Q: An arginine stands on an alanine-rich helix of the target, a DUF59 domain-containing protein from Pseudomonadota. The target's sequence is: MAVKITIADDDVALDTGGIAVDAPLREKAIHALRNVYDPELPINIYDLGLIYGLEIDEAAAKAHITMTLTAPNCPVAEELPRQAQAAVAAATGFATTLKLTFDPPWNKNDLTLDVKLALGLL

The starting binder is this nanobody: QVQLVESGGGSVQPGGSLRLSCVVSGYTDDEFALGWFRQVPGKGLEWVSGIHERFGIIYYADSVKGRFTISQDNAKNTVYLQMNSLKPEDTAMYYCAANAYEDDDYDMEQYWGKGTQVTVSS

The predicted pose of the binder on its target:
Amino acid sequence: MAVKITIADDDVALDTGGIAVDAPLREKAIHALRNVYDPELPINIYDLGLIYGLEIDEAAAKAHITMTLTAPNCPVAEELPRQAQAAVAAATGFATTLKLTFDPPWNKNDLTLDVKLALGLL
Amino acid sequence: QVQLVESGGGSVQPGGSLRLSCVVSGYTDDEFALGWFRQVPGKGLEWVSGIHERFGIIYYADSVKGRFTISQDNAKNTVYLQMNSLKPEDTAMYYCAANAYEDDDYDMEQYWGKGTQVTVSS
Repeated sequence: MAVKITIADDDVALDTGGIAVDAPLREKAIHALRNVYDPELPINIYDLGLIYGLEIDEAAAKAHITMTLTAPNCPVAEELPRQAQAAVAAATGFATTLKLTFDPPWNKNDLTLDVKLALGLL
Repeated sequence: QVQLVESGGGSVQPGGSLRLSCVVSGYTDDEFALGWFRQVPGKGLEWVSGIHERFGIIYYADSVKGRFTISQDNAKNTVYLQMNSLKPEDTAMYYCAANAYEDDDYDMEQYWGKGTQVTVSS
């Protein structure tokens, strides 16, 4: 049985740029990304450090994700970029483009101590 | 050529129910995040709800949680918005929008319907 691990992030900058929403659009997008899980690790892709950038352009009604994968050729992870796009698009209503990059490569040593302990990497 | 057609709008008393439909045609991939928006004349668009059925993604604006339910049929070409316990402030033109994946570059193109009017008044 895989154990789901969710690491809280209490450092969120809010910018509410004109459309009436219950929460800022950036906070909604991050929440959505925290509900997308890596298929092999029991941690969501945001806390796992796979999201290198998230840009919300409210005037253009567009979002852009820059992300990586834990391994570049993992077949079970091939849907993760589309899943991230779908999560942000569904949560914000914005068309969401994405750049998949492996530069820099994902580095498990950059994870917070809490995430490393949860994954058994210490 | 992707086309979206909304239907199911109309006039209803407060506390009543309506079911909106959005039929998506001309998209062969079955991979899109679909959303409902609404607009009161003279005001901006308000995002209402979003869905991506295959990934199990559903979100609602706080103003409609518990009253509205978004769903998609088995053929994945029709998305519904069941609206219960309707209030006068739900009066608006309702639009569906589809965020469709366009190519291997992780682009996303947004398509809009013409809208269907919902009027809630005694």

How do they meet?

A: Numbering both chains sequentially, that arginine is target R82. The binder's CDR2 lies against its helix, while CDR3 reaches across to the strand containing target A95 and L98. Every structure and outcome here is a model's prediction, and none is a laboratory measurement. Each binder mutant is built from and compared with the reference, the best design so far.

Q: What does M108→L/Q110→R do?

A: Binder M108 rests on target Q85, A89, A95 and T96, and binder Q110 hydrogen-bonds to the target's G93 backbone. The pair is predicted to be very damaging. No reliable pose emerges, and the two effects cannot be separated.

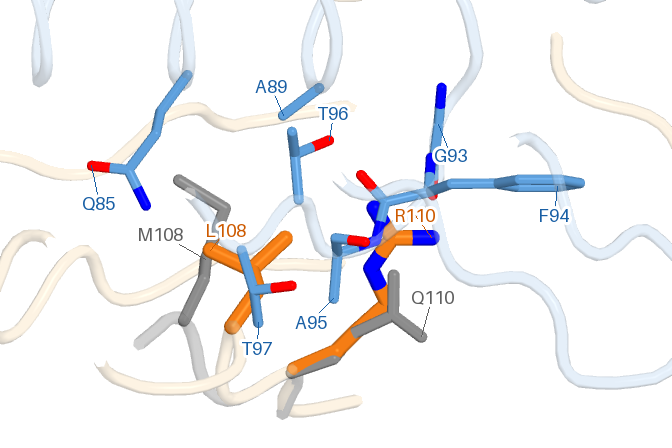
M108→L/Q110→R overlaid on the earlier pose near target Q85, A89 and G93, with old side chains gray, new ones orange and target residues blue. Throughout, dashed lines are the polar contacts of just the one model drawn; some don't hold up in repeat predictions, and the text doesn't count them.

Q: And H52→T/I57→F?

A: Both CDR2 residues touch target A86, and I57 also meets target A87. The mutant is far inferior by the score. The pose moves, T52 has no consistent partner, and F57 only grazes target N35 and V36. Shrinking one side chain while enlarging the other may spoil the fit against the helix.

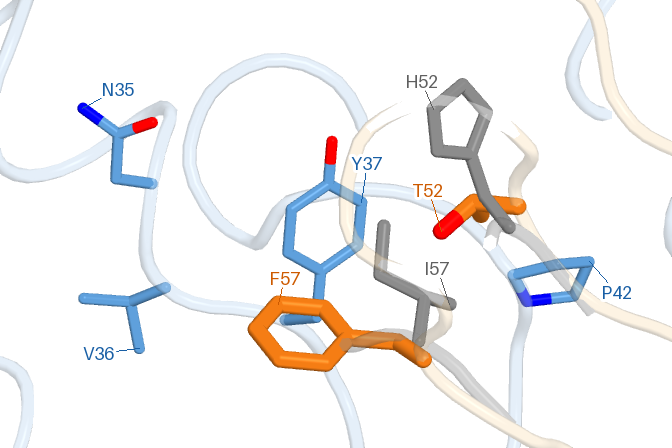
H52→T/I57→F near target N35 and V36, with the old binder overlaid on the new pose.

Q: What about N99→Y/Y101→Q/D107→S?

A: In CDR3, N99 touches target A89 and A95, hydrogen-bonding to the latter's backbone. Y101 lies against target R82 and Q85, bonding to R82's backbone, while D107 skims target Q85 and T97. This combination is predicted to improve binding and becomes the reference. Y99 covers target A89, G93, F94 and A95 and bonds to G93's backbone. Q101 keeps the R82 bond and adds one to Q85, while S107 stays peripheral. Broader packing and the added bond plausibly help, though no substitution is isolated.

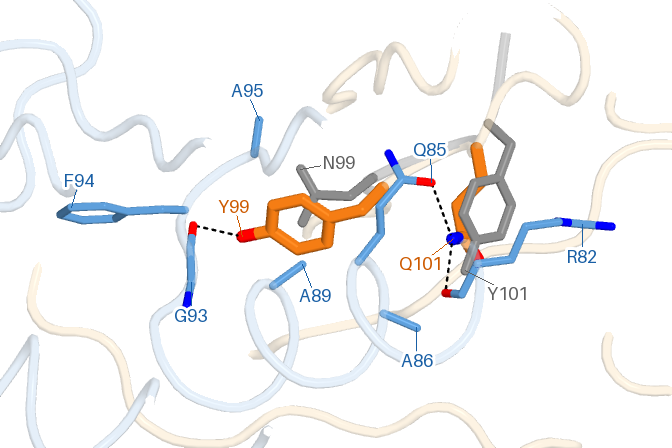
N99→Y/Y101→Q beside target R82, Q85, A89 and G93.

Q: How does R54→F/Y59→N/D103→N fare?

A: Binder R54 forms a salt bridge with target E79, though it sits near the like-charged R82, which pairs with binder D103. Binder Y59 covers target H31, A32, A90 and A91 and hydrogen-bonds to N35. By the model, this mutant is much less likely to bind. Its placement is uncertain, perhaps because both bridging charges and a broad ring go at once.

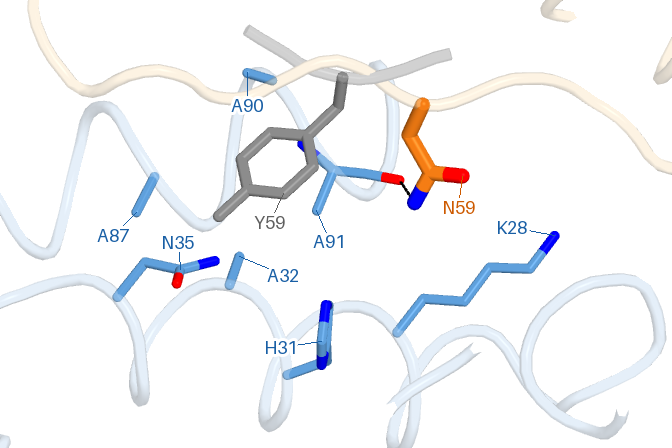
Y59→N near target H31, A32, N35 and A90.

Q: What does M108→L/Q110→R do on the current reference?

A: M108 still spans target Q85, A89, A95 and T96, while Q110 only brushes target G93. The prediction is strongly impaired binding. R110 bonds to G93's backbone and binder F55 and Y106 gain contacts, but L108 packs only against target Q85, with a backbone bond to T96. Branched leucine may be unable to follow methionine's path between helix and strand.

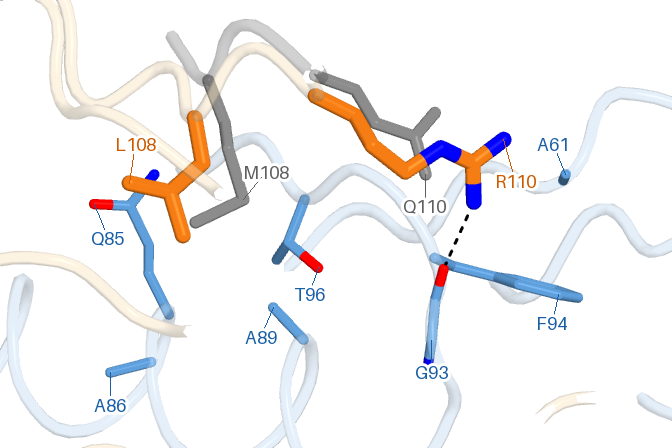
M108→L/Q110→R beside target Q85, A89, G93 and T96.

Q: And E31→V/Q101→E/M108→L?

A: Binder E31 pairs with target R82, Q101 bonds to target Q85 and the R82 backbone, and M108 bridges helix and strand. The score puts this mutant far below the reference. It has no dependable pose; losing a salt bridge may compound the methionine's replacement.

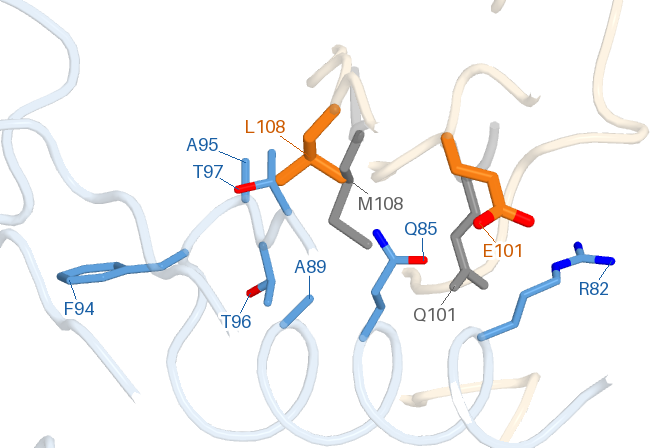
Q101→E/M108→L overlaid on the earlier pose near target R82, Q85 and A89.

Q: What happens with H52→V/M108→L/Q110→R?

A: H52 touches target A86, M108 lies over target A89 and its neighbours, and Q110 grazes target G93. These substitutions are predicted to be severely damaging. The model cannot place the binder confidently, possibly because packing changes on both sides of the helix.

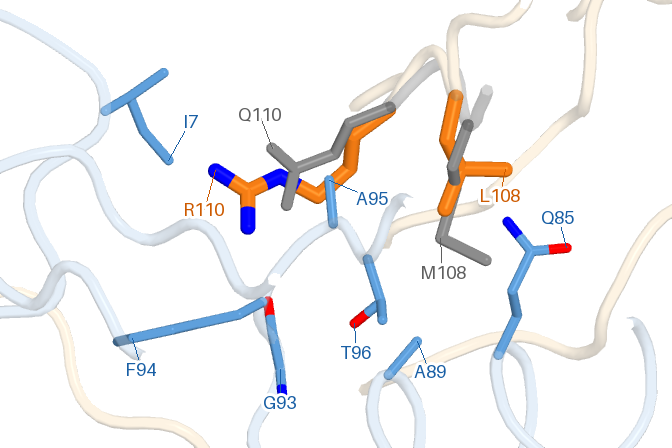
M108→L/Q110→R overlaid on the earlier pose near target Q85, A89 and G93.

Q: How about G50→Q/F55→I/D103→M?

A: G50 just reaches target A90, F55 rests on target R82, Q83 and A86, and D103 pairs with R82. Binding is much less likely, by the model. No clear pose forms. Crowding where glycine sat, the missing ring and the lost charge could each contribute.

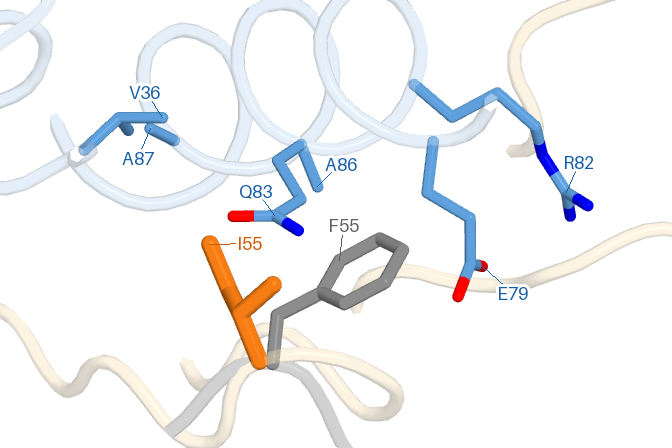
F55→I overlaid on the earlier pose near target R82, Q83 and A86.

Q: What does L34→S/Q110→R do?

A: L34, in CDR1, has no lasting target contact, and Q110 grazes target G93. The pair is predicted to be advantageous and is carried into the reference. R110 hydrogen-bonds to G93's backbone, while S34 stays off the target. Binder A33 gains target A86, and binder W47 loses target T92. Arginine's reach may help, or serine may act indirectly. The result also casts suspicion on M108→L in the earlier mutants containing R110.

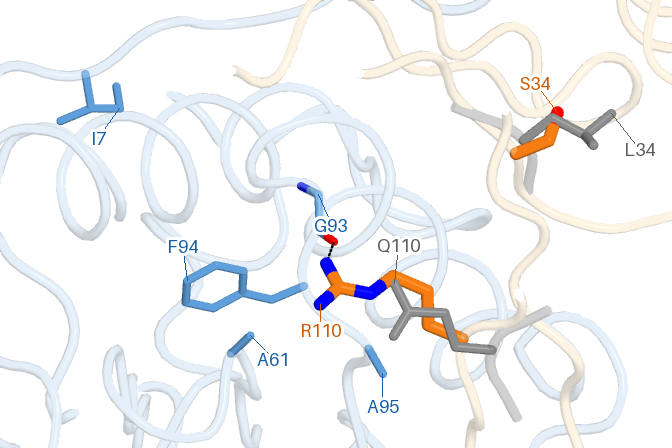
L34→S/Q110→R, with target G93, F94 and A95 drawn.

Q: And H52→I/Y59→M/Y99→W?

A: H52 meets target A86, Y59 covers target H31, A32, A90 and A91, and Y99 packs around target G93, bonding to its backbone. By the score, the mutant is greatly inferior. Its pose is unresolved. All three replacements can pack, so shape or hydrogen bonding may matter more than hydrophobicity alone.

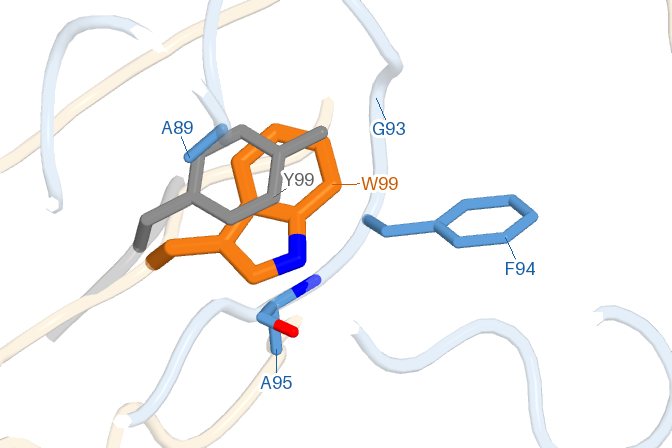
Y99→W overlaid on the earlier pose near target A89, G93, F94 and A95.

Q: What about F55→Y/Y99→D/R110→N?

A: F55 now lies against target E79, R82, Q83 and A86, while Y99 and R110 both bond to the target's G93 backbone. The change is predicted to impair binding sharply. No trustworthy pose results. Aspartate probably suits Y99's largely nonpolar patch poorly, but the other substitutions may share responsibility.

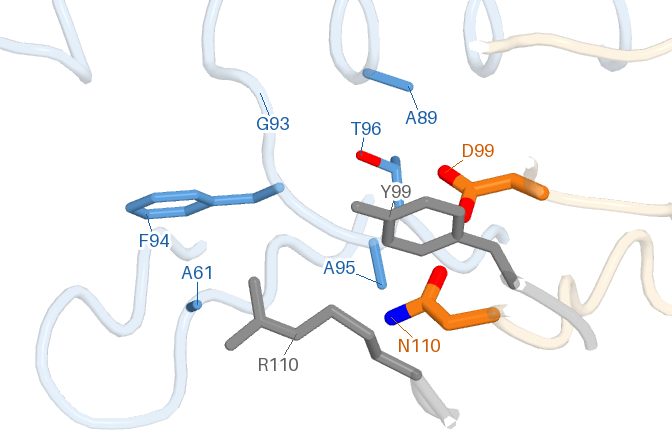
Y99→D/R110→N near target A89, G93 and A95.

Q: How does H52→V/M108→L fare?

A: H52 sits on target A86, and M108 on target Q85, A89, A95 and T96. This mutant is far less likely to bind, according to the model. V52 keeps A86, but binder A33, F55 and I57 lose it. L108 again packs only on Q85, with a backbone bond to T96. Binder E31 and Y106 gain contact with target R82, which apparently cannot offset the thinner alanine coverage.

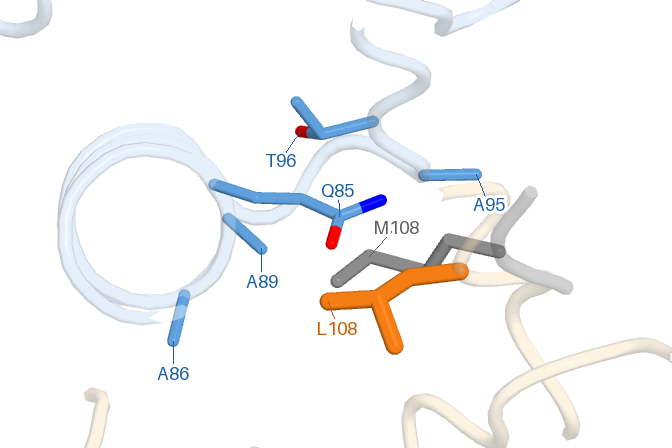
M108→L beside target Q85, A89, A95 and T96.

Q: And G50→F/F55→G/Y106→R?

A: G50 skims target A90, and F55 covers the helix around target R82. Y106 packs against target P81, Q85, L98 and L100, its backbone bonding to Q85 and L98. The set is predicted to be highly damaging. The binder finds no convincing position, plausibly because two packing rings vanish while another enters a tight space.

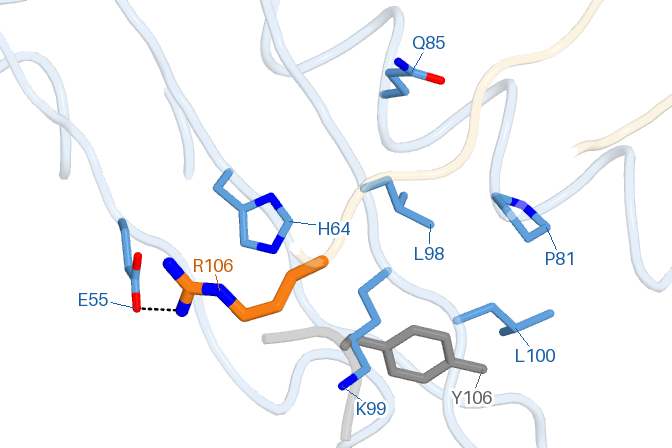
Y106→R near target P81, Q85, L98 and L100.

Q: What comes of F55→W/Y59→K/Y106→L?

A: These three rings cover target R82 and A86, A90 and A91, and P81 and L98, respectively. The mutant scores as far inferior. With no firm pose the cause is unclear, though lysine's charge seems ill suited to the alanine patch.

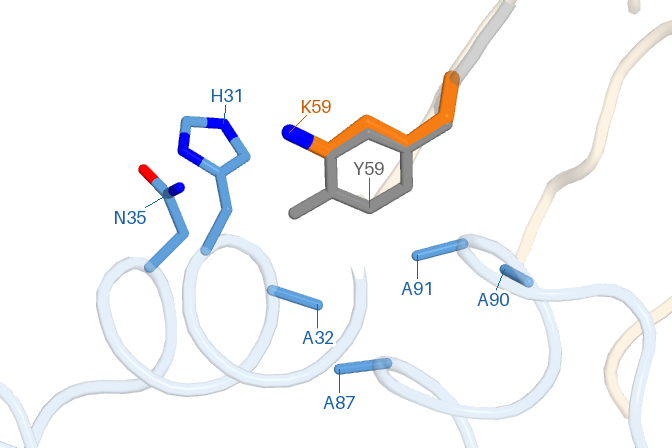
Y59→K overlaid on the earlier pose near target H31, A32, A90 and A91.

Q: What about I57→Y/D105→S?

A: I57 touches target A86 and A87, and D105 hardly reaches target L98. The pair is predicted to be tolerated, scoring about level, so the reference stays. Y57 keeps both alanines and adds target V36 and Q83, while S105 remains marginal. Binder Y59 gains a bond to target N35 but loses H31; binder A33 loses target A86, and binder W47 its bond to target A90. Gains and losses may cancel.

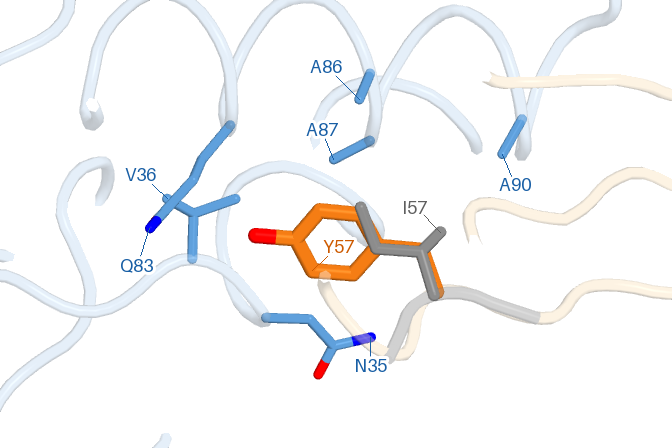
I57→Y beside target V36, Q83, A86 and A87.

Q: And Y99→T/Q101→L?

A: Y99 covers target A89, G93, F94 and A95, and Q101 hydrogen-bonds to target Q85. The model predicts heavily impaired binding. The pose is left in doubt. Threonine lacks tyrosine's reach and leucine's side chain cannot hydrogen-bond, so either could matter.

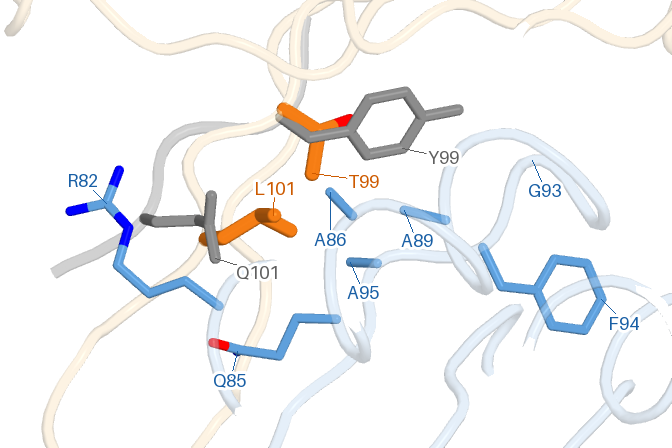
Y99→T/Q101→L overlaid on the earlier pose near target Q85, A89 and G93.

Q: What does F32→L/M108→L do?

A: Binder F32 makes no regular target contact, while M108 links the target's helix and strand. This mutant is inferior by the score. L32 stays clear of the target, and L108 again keeps just Q85 packing and the T96 backbone bond. Binder Y99 loses target A95, Q101 its bond to target Q85, and D103 its bridge to target R82, suggesting a loosened CDR3.

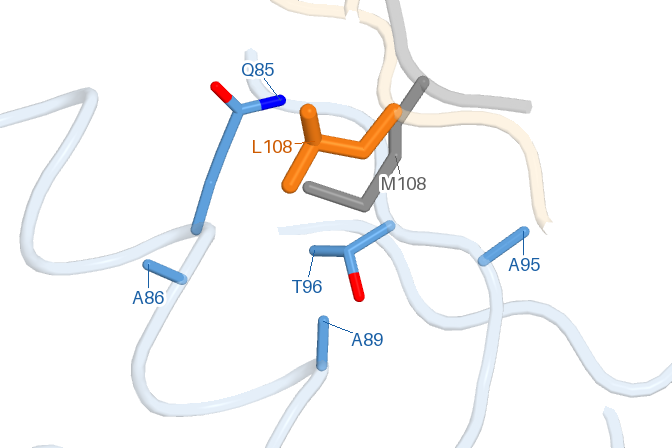
M108→L near target Q85, A86, A89 and A95.

Q: And F55→L/Y106→E?

A: F55 lies over target E79, R82, Q83 and A86, and Y106 over target P81, Q85, L98 and L100. The model makes binding much less likely. No settled pose appears. Leucine offers less surface than phenylalanine, and glutamate probably suits the proline and leucines poorly.

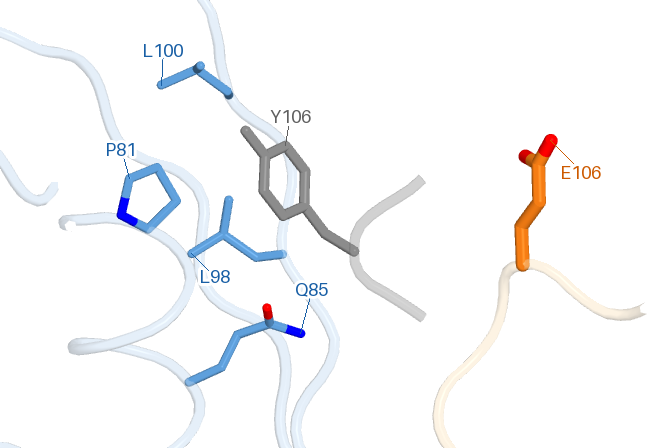
F55→L/Y106→E is represented by Y106→E, overlaid on the earlier pose near target P81, L98 and L100.

Q: Which design is best overall?

A: The one carrying L34→S/N99→Y/Y101→Q/D107→S/Q110→R, which is superior to the start by the score and has a confidently predicted interface: QVQLVESGGGSVQPGGSLRLSCVVSGYTDDEFASGWFRQVPGKGLEWVSGIHERFGIIYYADSVKGRFTISQDNAKNTVYLQMNSLKPEDTAMYYCAAYAQEDDDYSMERYWGKGTQVTVSS

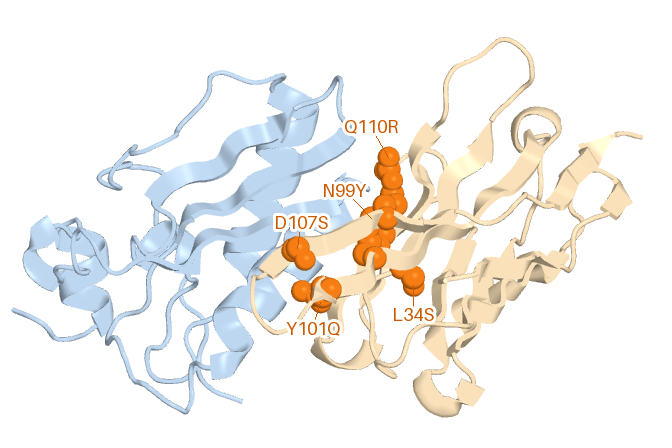
The whole final complex, target pale blue and binder pale orange, with side chains that differ from the start as orange spheres.

Q: What does this target want from a binder?

A: The predictions favor close packing over its small alanines, with polar contacts around them. Binder H52, F55 and I57 cover target A86, with room for tyrosine at 57, while binder W47 and Y59 cover target A90 and A91. In CDR3, they favor Y106 against target P81, L98 and L100, unbranched M108 between helix and strand, Q101 bonding to target Q85, and Y99 and R110 bonding to the target's G93 backbone. Charges are complementary: binder D29 and D103 pair with target R82, and binder R54 with target E79.

They disfavor leucine at binder 108, bulk at 50, replacing H52 or the rings at 55, 59, 99 and 106, and removing the acids near target R82. Because substitutions always come in groups, each single-position preference remains an inference.